The target is the RiboL-PSP-HEPN domain-containing protein from Mycobacteriaceae, possibly shown here as a single domain of the full protein. The binder is a 64-residue minibinder.

Target sequence: MTACAPDPDIVQAVFDDHAAIVAHLQNAGELSYSTTLESTFPKVMLLAAASNLEEQIKAAVIAFVRKTAGDSEEVVNFLRNKAIERQYHTFFQWDGKNANQFFSLFGENFKKRMKEIVDADPELRQSIRDFLDLGNARNSLVHGDYAAAAMDKSALDVLSQYHSACVFVRRLEATFSACAAER
Starting binder: MRRRRRFRRRIRRFMRPIRRFLRKILRTIESSSDADDELIRSARSFVRFFLNQLRDLLEEMDDD

Predicted complex (target, then binder):
């Protein structure tokens, strides 16, 4: 489930399950396991959050393509295979402060429209920063020397940034829908 | 783009201790006399979810 659905989001559900497991280990006197789980969980949480956001962004782009391409499966599949799948990491400047690189993929008019929307909405601006920060953190964890080091982000920090980042995804979906309807 | 072999080795070094630990947590909870069925189901779901996430990450690197 996504963060905007009435049912619990899967990333949220996993965070809640972790809390129950920690409580049990502490009550059972398994303090070493509880401590190790607390130190390990933020890394696993970061990977889960970043992966879920990737799938949501790719799904939003695919849905937009499908709606505007007259639901032609051949056009959708070509774009999925050549422009979307395995291209996700190239969509964003992960160490940057905005998503303008991503918006420009859809043309300068779309970029200008999104810039105006973002400039008018501080929550959305923060959402984009949180989205980029999660992706940047995930990239550092996977590709750098951070594999053995403790993270700067707690699991709660990751969860908070994840929910913030979902605001960007929802707004992107809404803007794509508006663009498709305006044809 | 980074070489696949170096990336794979780093990912496995990062993932192996986490995977081993998650399995150990699950076995501890499953064997606990104080754990009710709901907690055991939650622990199984929790561990399965993260083991799948770690597997999928490794497969993502293989596709490059």

The starting binder reads as two helices joined by a short loop around S31 to D36. Helix 1 is studded with arginines, with hydrophobic residues spaced between them; helix 2 mixes hydrophobic and polar residues and ends in a run of acids. How it sits on the target is an open question, because the model could not settle it in any one position with confidence, so no starting contact can be relied on. Everything here, poses and rankings alike, is computed from a model's own reading of the interface, and nothing was measured.

The first mutant carried D34→S, in the loop between the helices. With no trustworthy starting pose, there is no contact to assign to the old aspartate. The mutant outperformed the starting design in silico and became the best design so far. It now had a definite pose, in which S34 lay at the edge of the target's H24 and made only slight contact. That touch is too small to explain the gain; removing one negative charge from an acidic loop may have helped, but this is a guess.

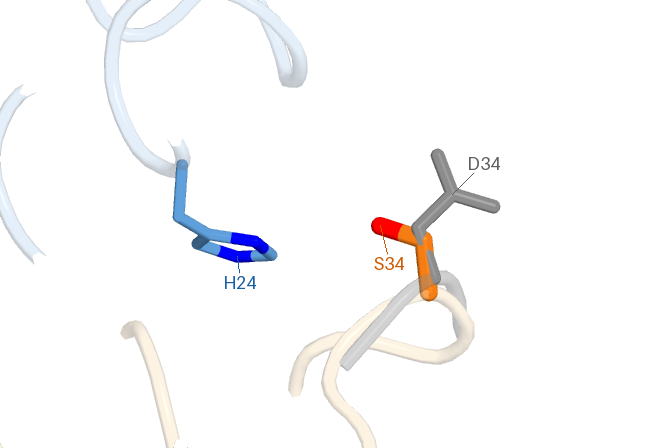
Close-up of D34→S, with the old side chain in gray, the new one in orange and the target's H24 in blue. Only one of the repeated predictions is pictured each time, with dashes for its possible hydrogen bonds; the text goes by what most predictions agree on, which may be fewer bonds.

Next came S32→T, two residues earlier in the loop. S32 made a hydrogen bond to the target's H24. The mutant underperformed the best design so far in silico, so S32 stayed. T32 still rested against H24, but the hydrogen bond was gone, perhaps because the extra methyl group fits less well there. Contacts also shifted elsewhere: the binder's F7 let go of V142 and H143 and its L39 let go of I21, while I25, Q53 and L57 picked up L25, V44 and L47 on the target.

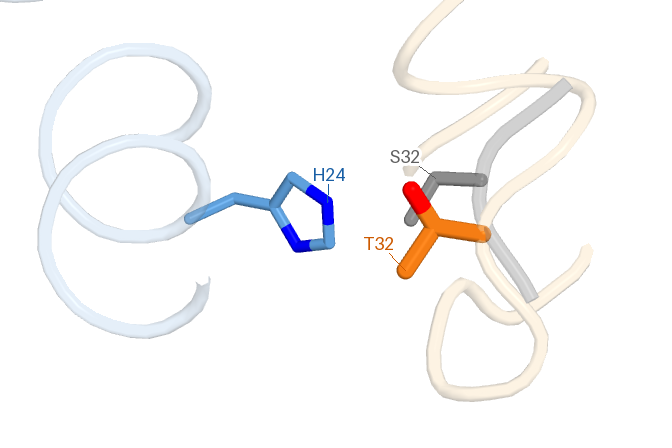
Close-up of S32→T beside the target's H24.

The swap L39→N fell near the start of helix 2. L39 sat against A20, I21 and H24 of the target, a largely hydrophobic patch. Predicted affinity was far lower, and the best design so far was kept. The model no longer placed the binder with confidence, so N39 has no contacts to describe. The likely reason is polarity: asparagine's amide gains little from a surface that leucine covers well.

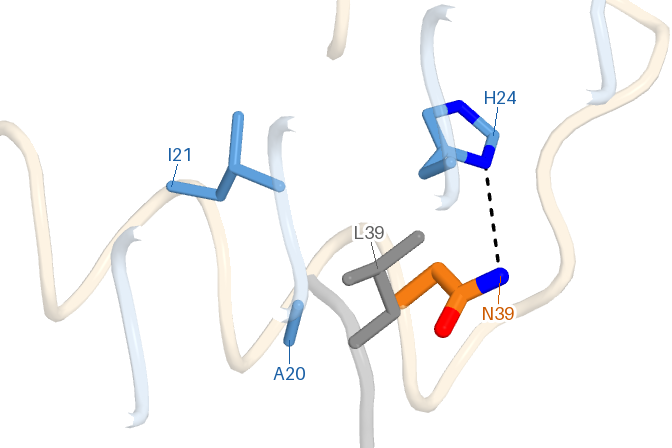
Close-up of L39→N with the target's A20, I21 and H24.

Further along helix 2, Q53→T replaced a long polar side chain with a short one. Q53 had been hydrogen-bonded to the target's S51. Predicted affinity was higher, and T53 was carried forward. The new threonine gave up that bond and lay against L47 and A48 instead, while the neighboring F50 gained contact with M45. A compact side chain with a methyl group probably suits this hydrophobic stretch better than glutamine does.

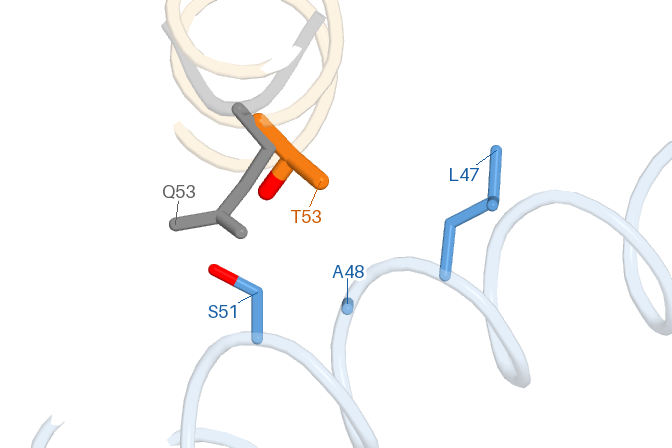
Close-up of Q53→T with the target's L47, A48 and S51.

The following mutant, R10→L, changed helix 1. The side chain of R10 hydrogen-bonded to the backbone of the target's H143. In silico the mutant was level with the best design so far, which kept its arginine. L10 found no lasting partner on the target. Other contacts were traded: I25 reached L37, and T53 and L54 both reached V44, while I11 lost V142, T28 lost Y33 and F50 lost V14. Those gains may have offset the losses, though the contacts alone can't prove it.

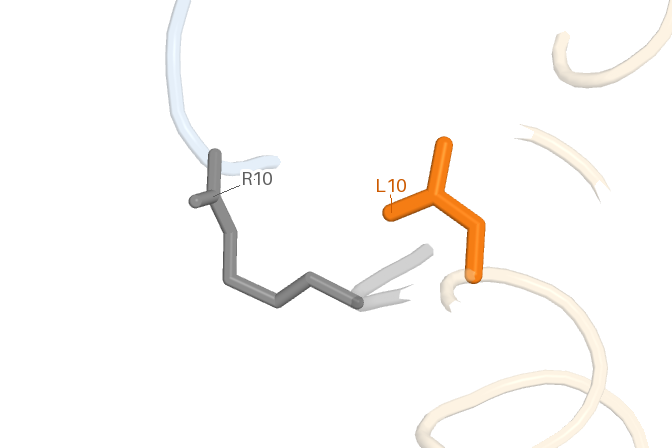
Close-up of R10→L, with the old binder laid onto the new pose and no target residue near enough to be drawn.

F50→Y added a single hydroxyl to an aromatic ring on helix 2. F50 was nestled among V14, F41, V44, M45 and A48 of the target. This mutant outperformed the best design so far and took its place. Y50 kept its contact with V44 and gained a hydrogen bond to T40, which plausibly repaid the hydrophobic contacts it gave up. Elsewhere, the binder's S42 formed a hydrogen bond with D17 and I25 touched L37, whereas R10 lost its bond to the H143 backbone, I11 lost V142 and T28 lost Y33.

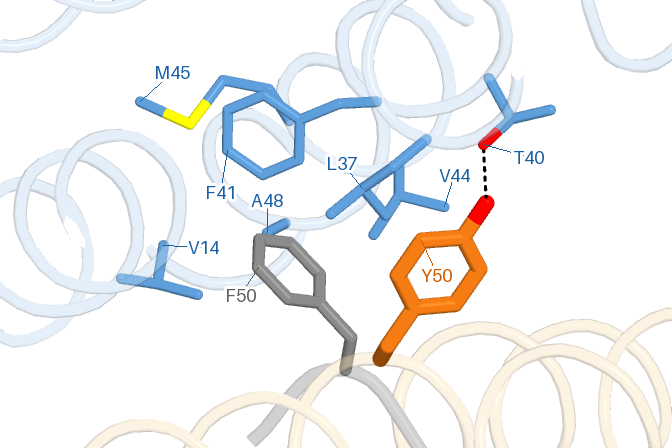
Close-up of F50→Y with the target's V14, L37, T40, F41, V44, M45 and A48.

Three swaps then arrived together on helix 1: R10→H, K24→I and I25→Y. R10 now lay against the target's D145, K24 only grazed Y33, and I25 was packed among L25, Y33 and L37. Predicted affinity was far lower, and none of the three was kept. The confident pose disappeared, leaving no new contacts to read. The bulkier, more polar tyrosine in place of I25 is one suspect, since I25 had the most hydrophobic contact to lose, but the trio can't be separated and the blame stays shared.

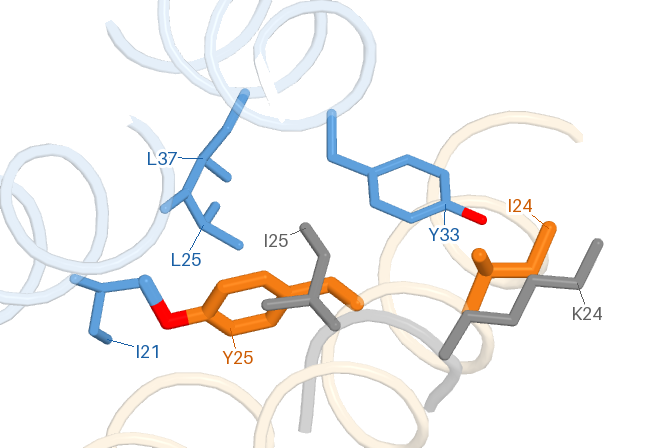
Close-up of K24→I and I25→Y with the target's I21, L25, Y33 and L37.

T28→I, near the end of helix 1, exchanged a small polar residue for a larger hydrophobic one. T28 rested against the target's E30. The mutant matched the best design so far in silico, and T28 stayed. I28 held on to E30 and added Y33. Extra hydrophobic contact with the tyrosine may have been balanced by setting a greasy side chain beside a charged glutamate.

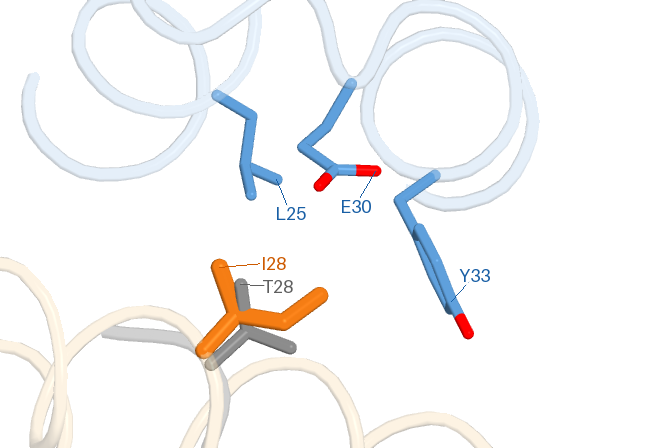
Close-up of T28→I with the target's L25, E30 and Y33.

Another trio followed: F7→A and I29→V on helix 1, and A43→T on helix 2. F7 had been lying on V142 and Y146 of the target, while I29 and A43 both touched I21. The mutant outperformed the best design so far, and all three swaps were carried forward. A7 now met H143, V29 only brushed H24, and T43 stayed on I21; I25 lost its contact with L37. On paper these contacts look thinner, not richer, so they don't explain the gain, and no one swap can be given the credit.

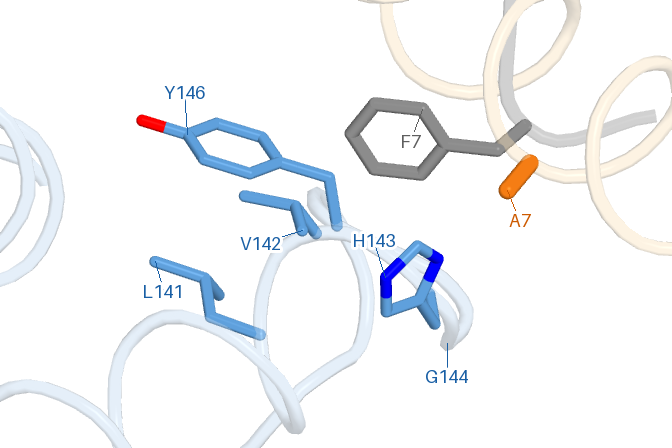
Close-up of F7→A with the target's L141, V142, H143, G144 and Y146.

L57→D put a negative charge into the second half of helix 2. L57 was packed against L47 and V142 of the target. The mutant did far worse in silico, and the leucine was retained. D57 still touched L47 and even formed a salt bridge with R138, but it lost V142. Farther away, A7 parted from H143 and R10 from D145, although I25 gained L37 and M61 gained V142. The new salt bridge evidently did not make up for the change, most likely because a charged group is costly where a hydrophobic one had been covering hydrophobic neighbors.

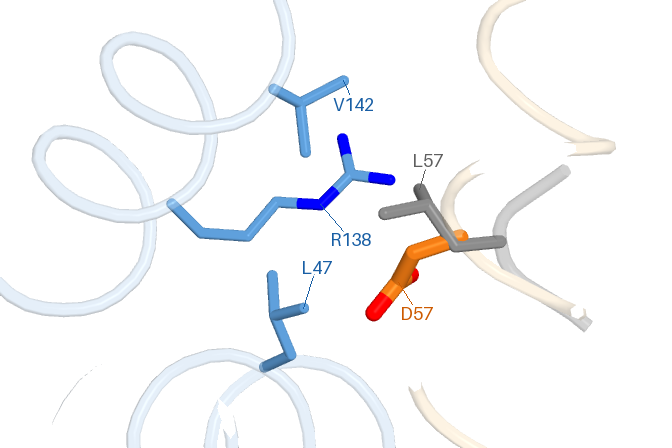
Close-up of L57→D with the target's L47, R138 and V142.

With K24→R, one positively charged side chain gave way to another on helix 1. K24 had only a marginal contact with the target's Y33. Predicted affinity was essentially unchanged, so K24 remained. R24 grazed Y33 just as lightly, which fits a swap that preserves charge at the fringe of the interface.

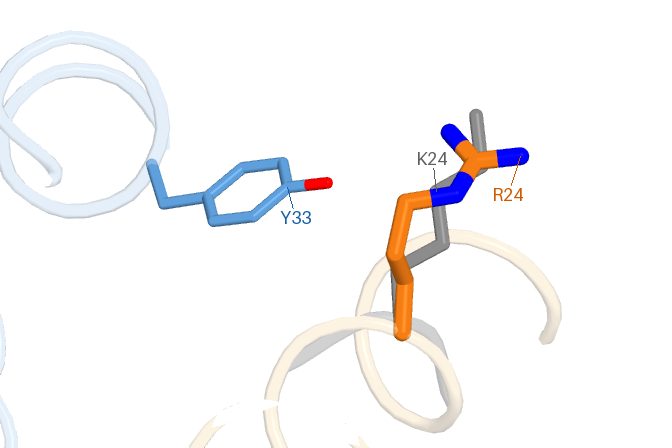
Close-up of K24→R with the target's Y33.

F49→V trimmed a large aromatic residue on helix 2. F49 was in contact with I10, V14 and A48 of the target. The mutant came out even with the best design so far, and F49 was kept. V49 held only V14, though T53 took up contact with A48; R10 also lost its salt bridge with D145. Those losses would suggest a weaker predicted interface, and the contacts don't show why the ranking held. Valine is at least still hydrophobic, which may be what matters most here.

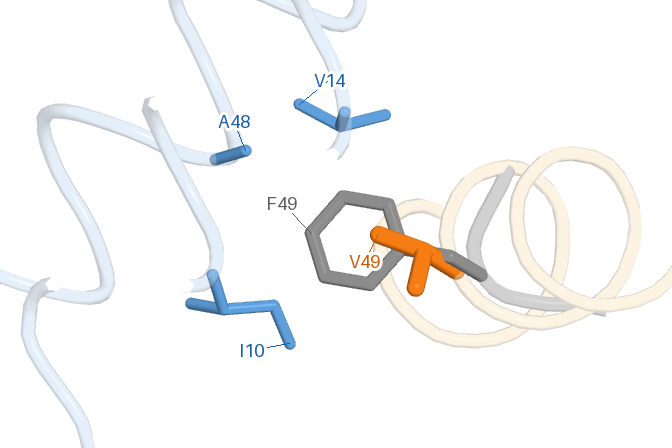
Close-up of F49→V with the target's I10, V14 and A48.

At position 42 on helix 2, S42→Q lengthened a polar side chain. S42 came just within reach of the target's D17. In silico there was no real difference, and the serine stayed. Q42 both lay against D17 and hydrogen-bonded to it, so the neutral result is a little surprising. Perhaps the cost of holding a longer, flexible side chain in place cancelled the benefit.

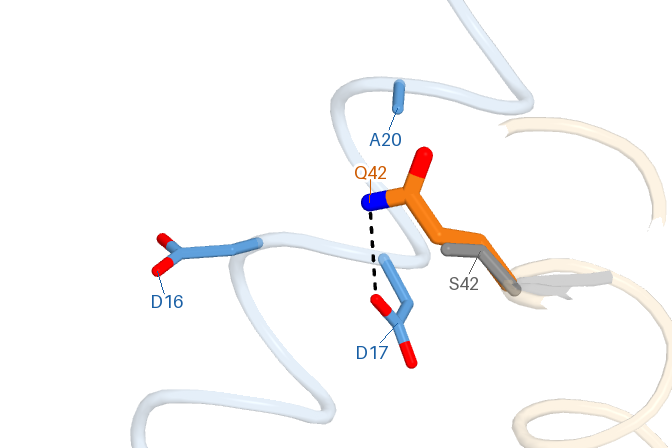
Close-up of S42→Q with the target's D16, D17 and A20.

T28→I was then tried again, this time on the newer background carrying A7, V29 and T43. T28 was still resting against E30. Once more, predicted affinity was about the same, and T28 remained. I28 touched E30 and Y33 as before; K24 also gained Y33, while I25 exchanged Y33 for L37. The repeat suggests that this position tolerates either side chain and rewards neither.

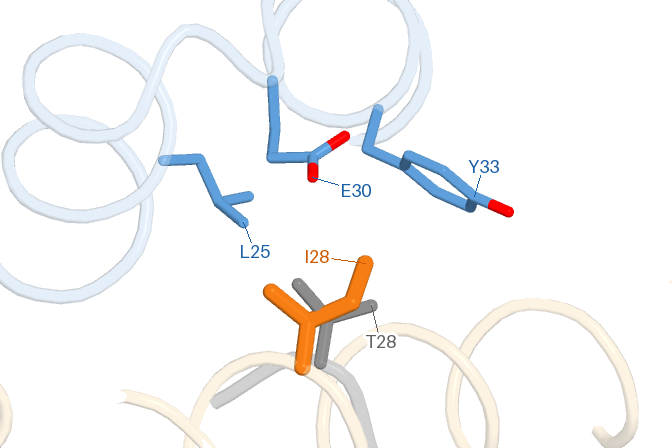
Close-up of T28→I on the newer background, with the target's L25, E30 and Y33.

R8→I removed one of the many arginines of helix 1. R8 had no lasting contact with the target. The mutant ranked level with the best design so far, which was left as it was. I8 made no lasting contact either, so a flat result is what one would expect.

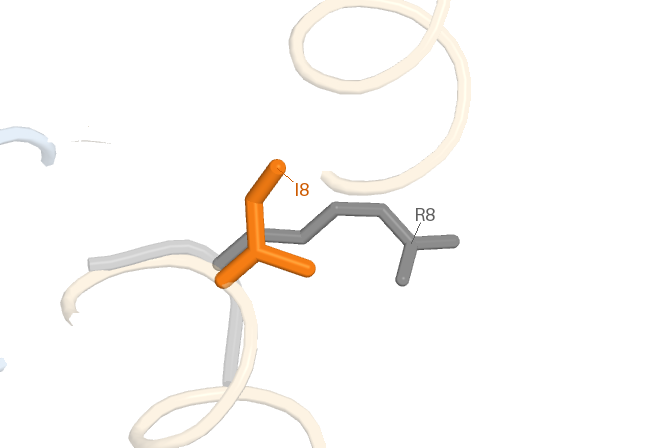
Close-up of R8→I, with no target residue near enough to be drawn.

The next mutant combined I11→L on helix 1, N52→R on helix 2 and D64→L at the binder's tail. I11 packed on the target's Y146, N52 touched nothing steadily, and D64 formed a salt bridge with R86. Together they left predicted affinity about where it was, and none was adopted. L11 stayed on Y146 and R52 remained without a partner, but L64 lost the salt bridge and A7 lost H143. The D64 bridge may therefore add little, although a small cost could be hidden by the other two swaps.

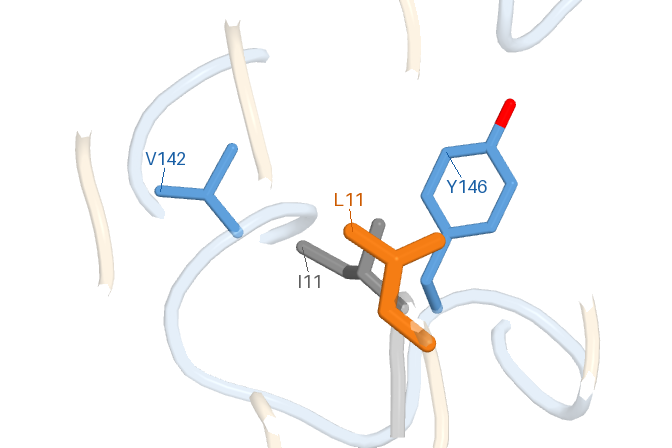
Close-up of I11→L with the target's V142 and Y146.

D63→A neutralized an acid in the same tail. D63 had no steady contact with the target. The mutant neither outperformed nor underperformed the best design so far in silico, and D63 was kept. A63 was equally free of contacts, consistent with a residue that sits outside the interface.

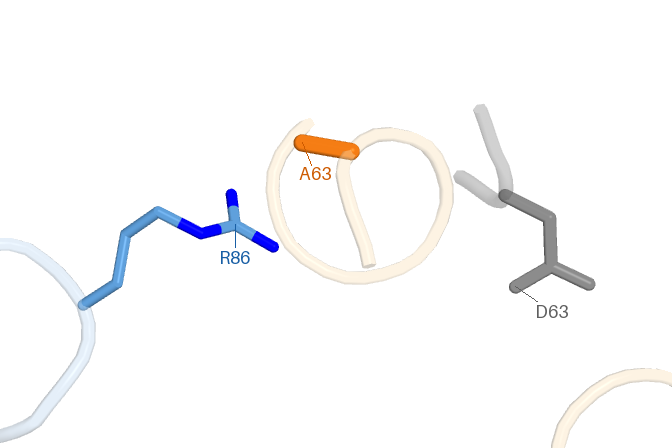
Close-up of D63→A, with the old binder laid onto the new pose and the target's R86 drawn.

The overall best is thus the mutant that brought in A7, V29 and T43, on top of S34, T53 and Y50. It ranked far better than the starting design, and its predicted pose is confident.

Final binder: MRRRRRARRRIRRFMRPIRRFLRKILRTVESSSSADDELIRSTRSFVRFYLNTLRDLLEEMDDD

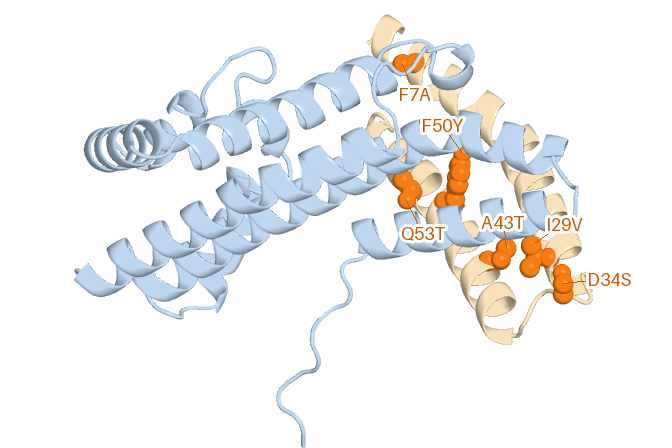
The whole final complex, with the target in pale blue, the binder in pale orange and the side chains that differ from the start as orange spheres.

What the predictions favor is a binder that covers this target's hydrophobic surface with both helices. At the center, the binder's F46 meets V14, D17, H18, I21, L37 and F41, while F21 covers Y33, T36 and L37; neither was ever changed, so their importance is inferred from contacts alone. Position 39 wants a hydrophobic side chain such as leucine against A20, I21 and H24, and position 57 wants the same against L47 and V142. Asparagine at the first and aspartate at the second were each heavily penalized. I25 fills a similar role beside L25 and Y33, but its one replacement came with two others. I11, F14 and L54 gather around Y146, where leucine seems to serve as well as isoleucine at position 11.

Polar groups pay off where they have a partner and hydrophobic contact is kept nearby. Tyrosine at 50 reaches T40 while touching V44, threonine at 53 suits V44 and L47 better than glutamine did, and serine at 32 should keep its bond to H24. At the edges, R10 pairs with D145 and E60 with R138 and H89, though E60 also sits near the like-charged E54. Such pairs look secondary: leucine at 10 cost nothing clear, and losing the D64 bridge to R86 went unpunished in mixed company. Positions 8, 24, 28, 42 and 63 gave no gain with the swaps tried, and position 49 accepted valine as readily as phenylalanine. The thing to avoid is putting a polar or charged side chain where a hydrophobic one covers hydrophobic target residues, even when a new salt bridge is on offer.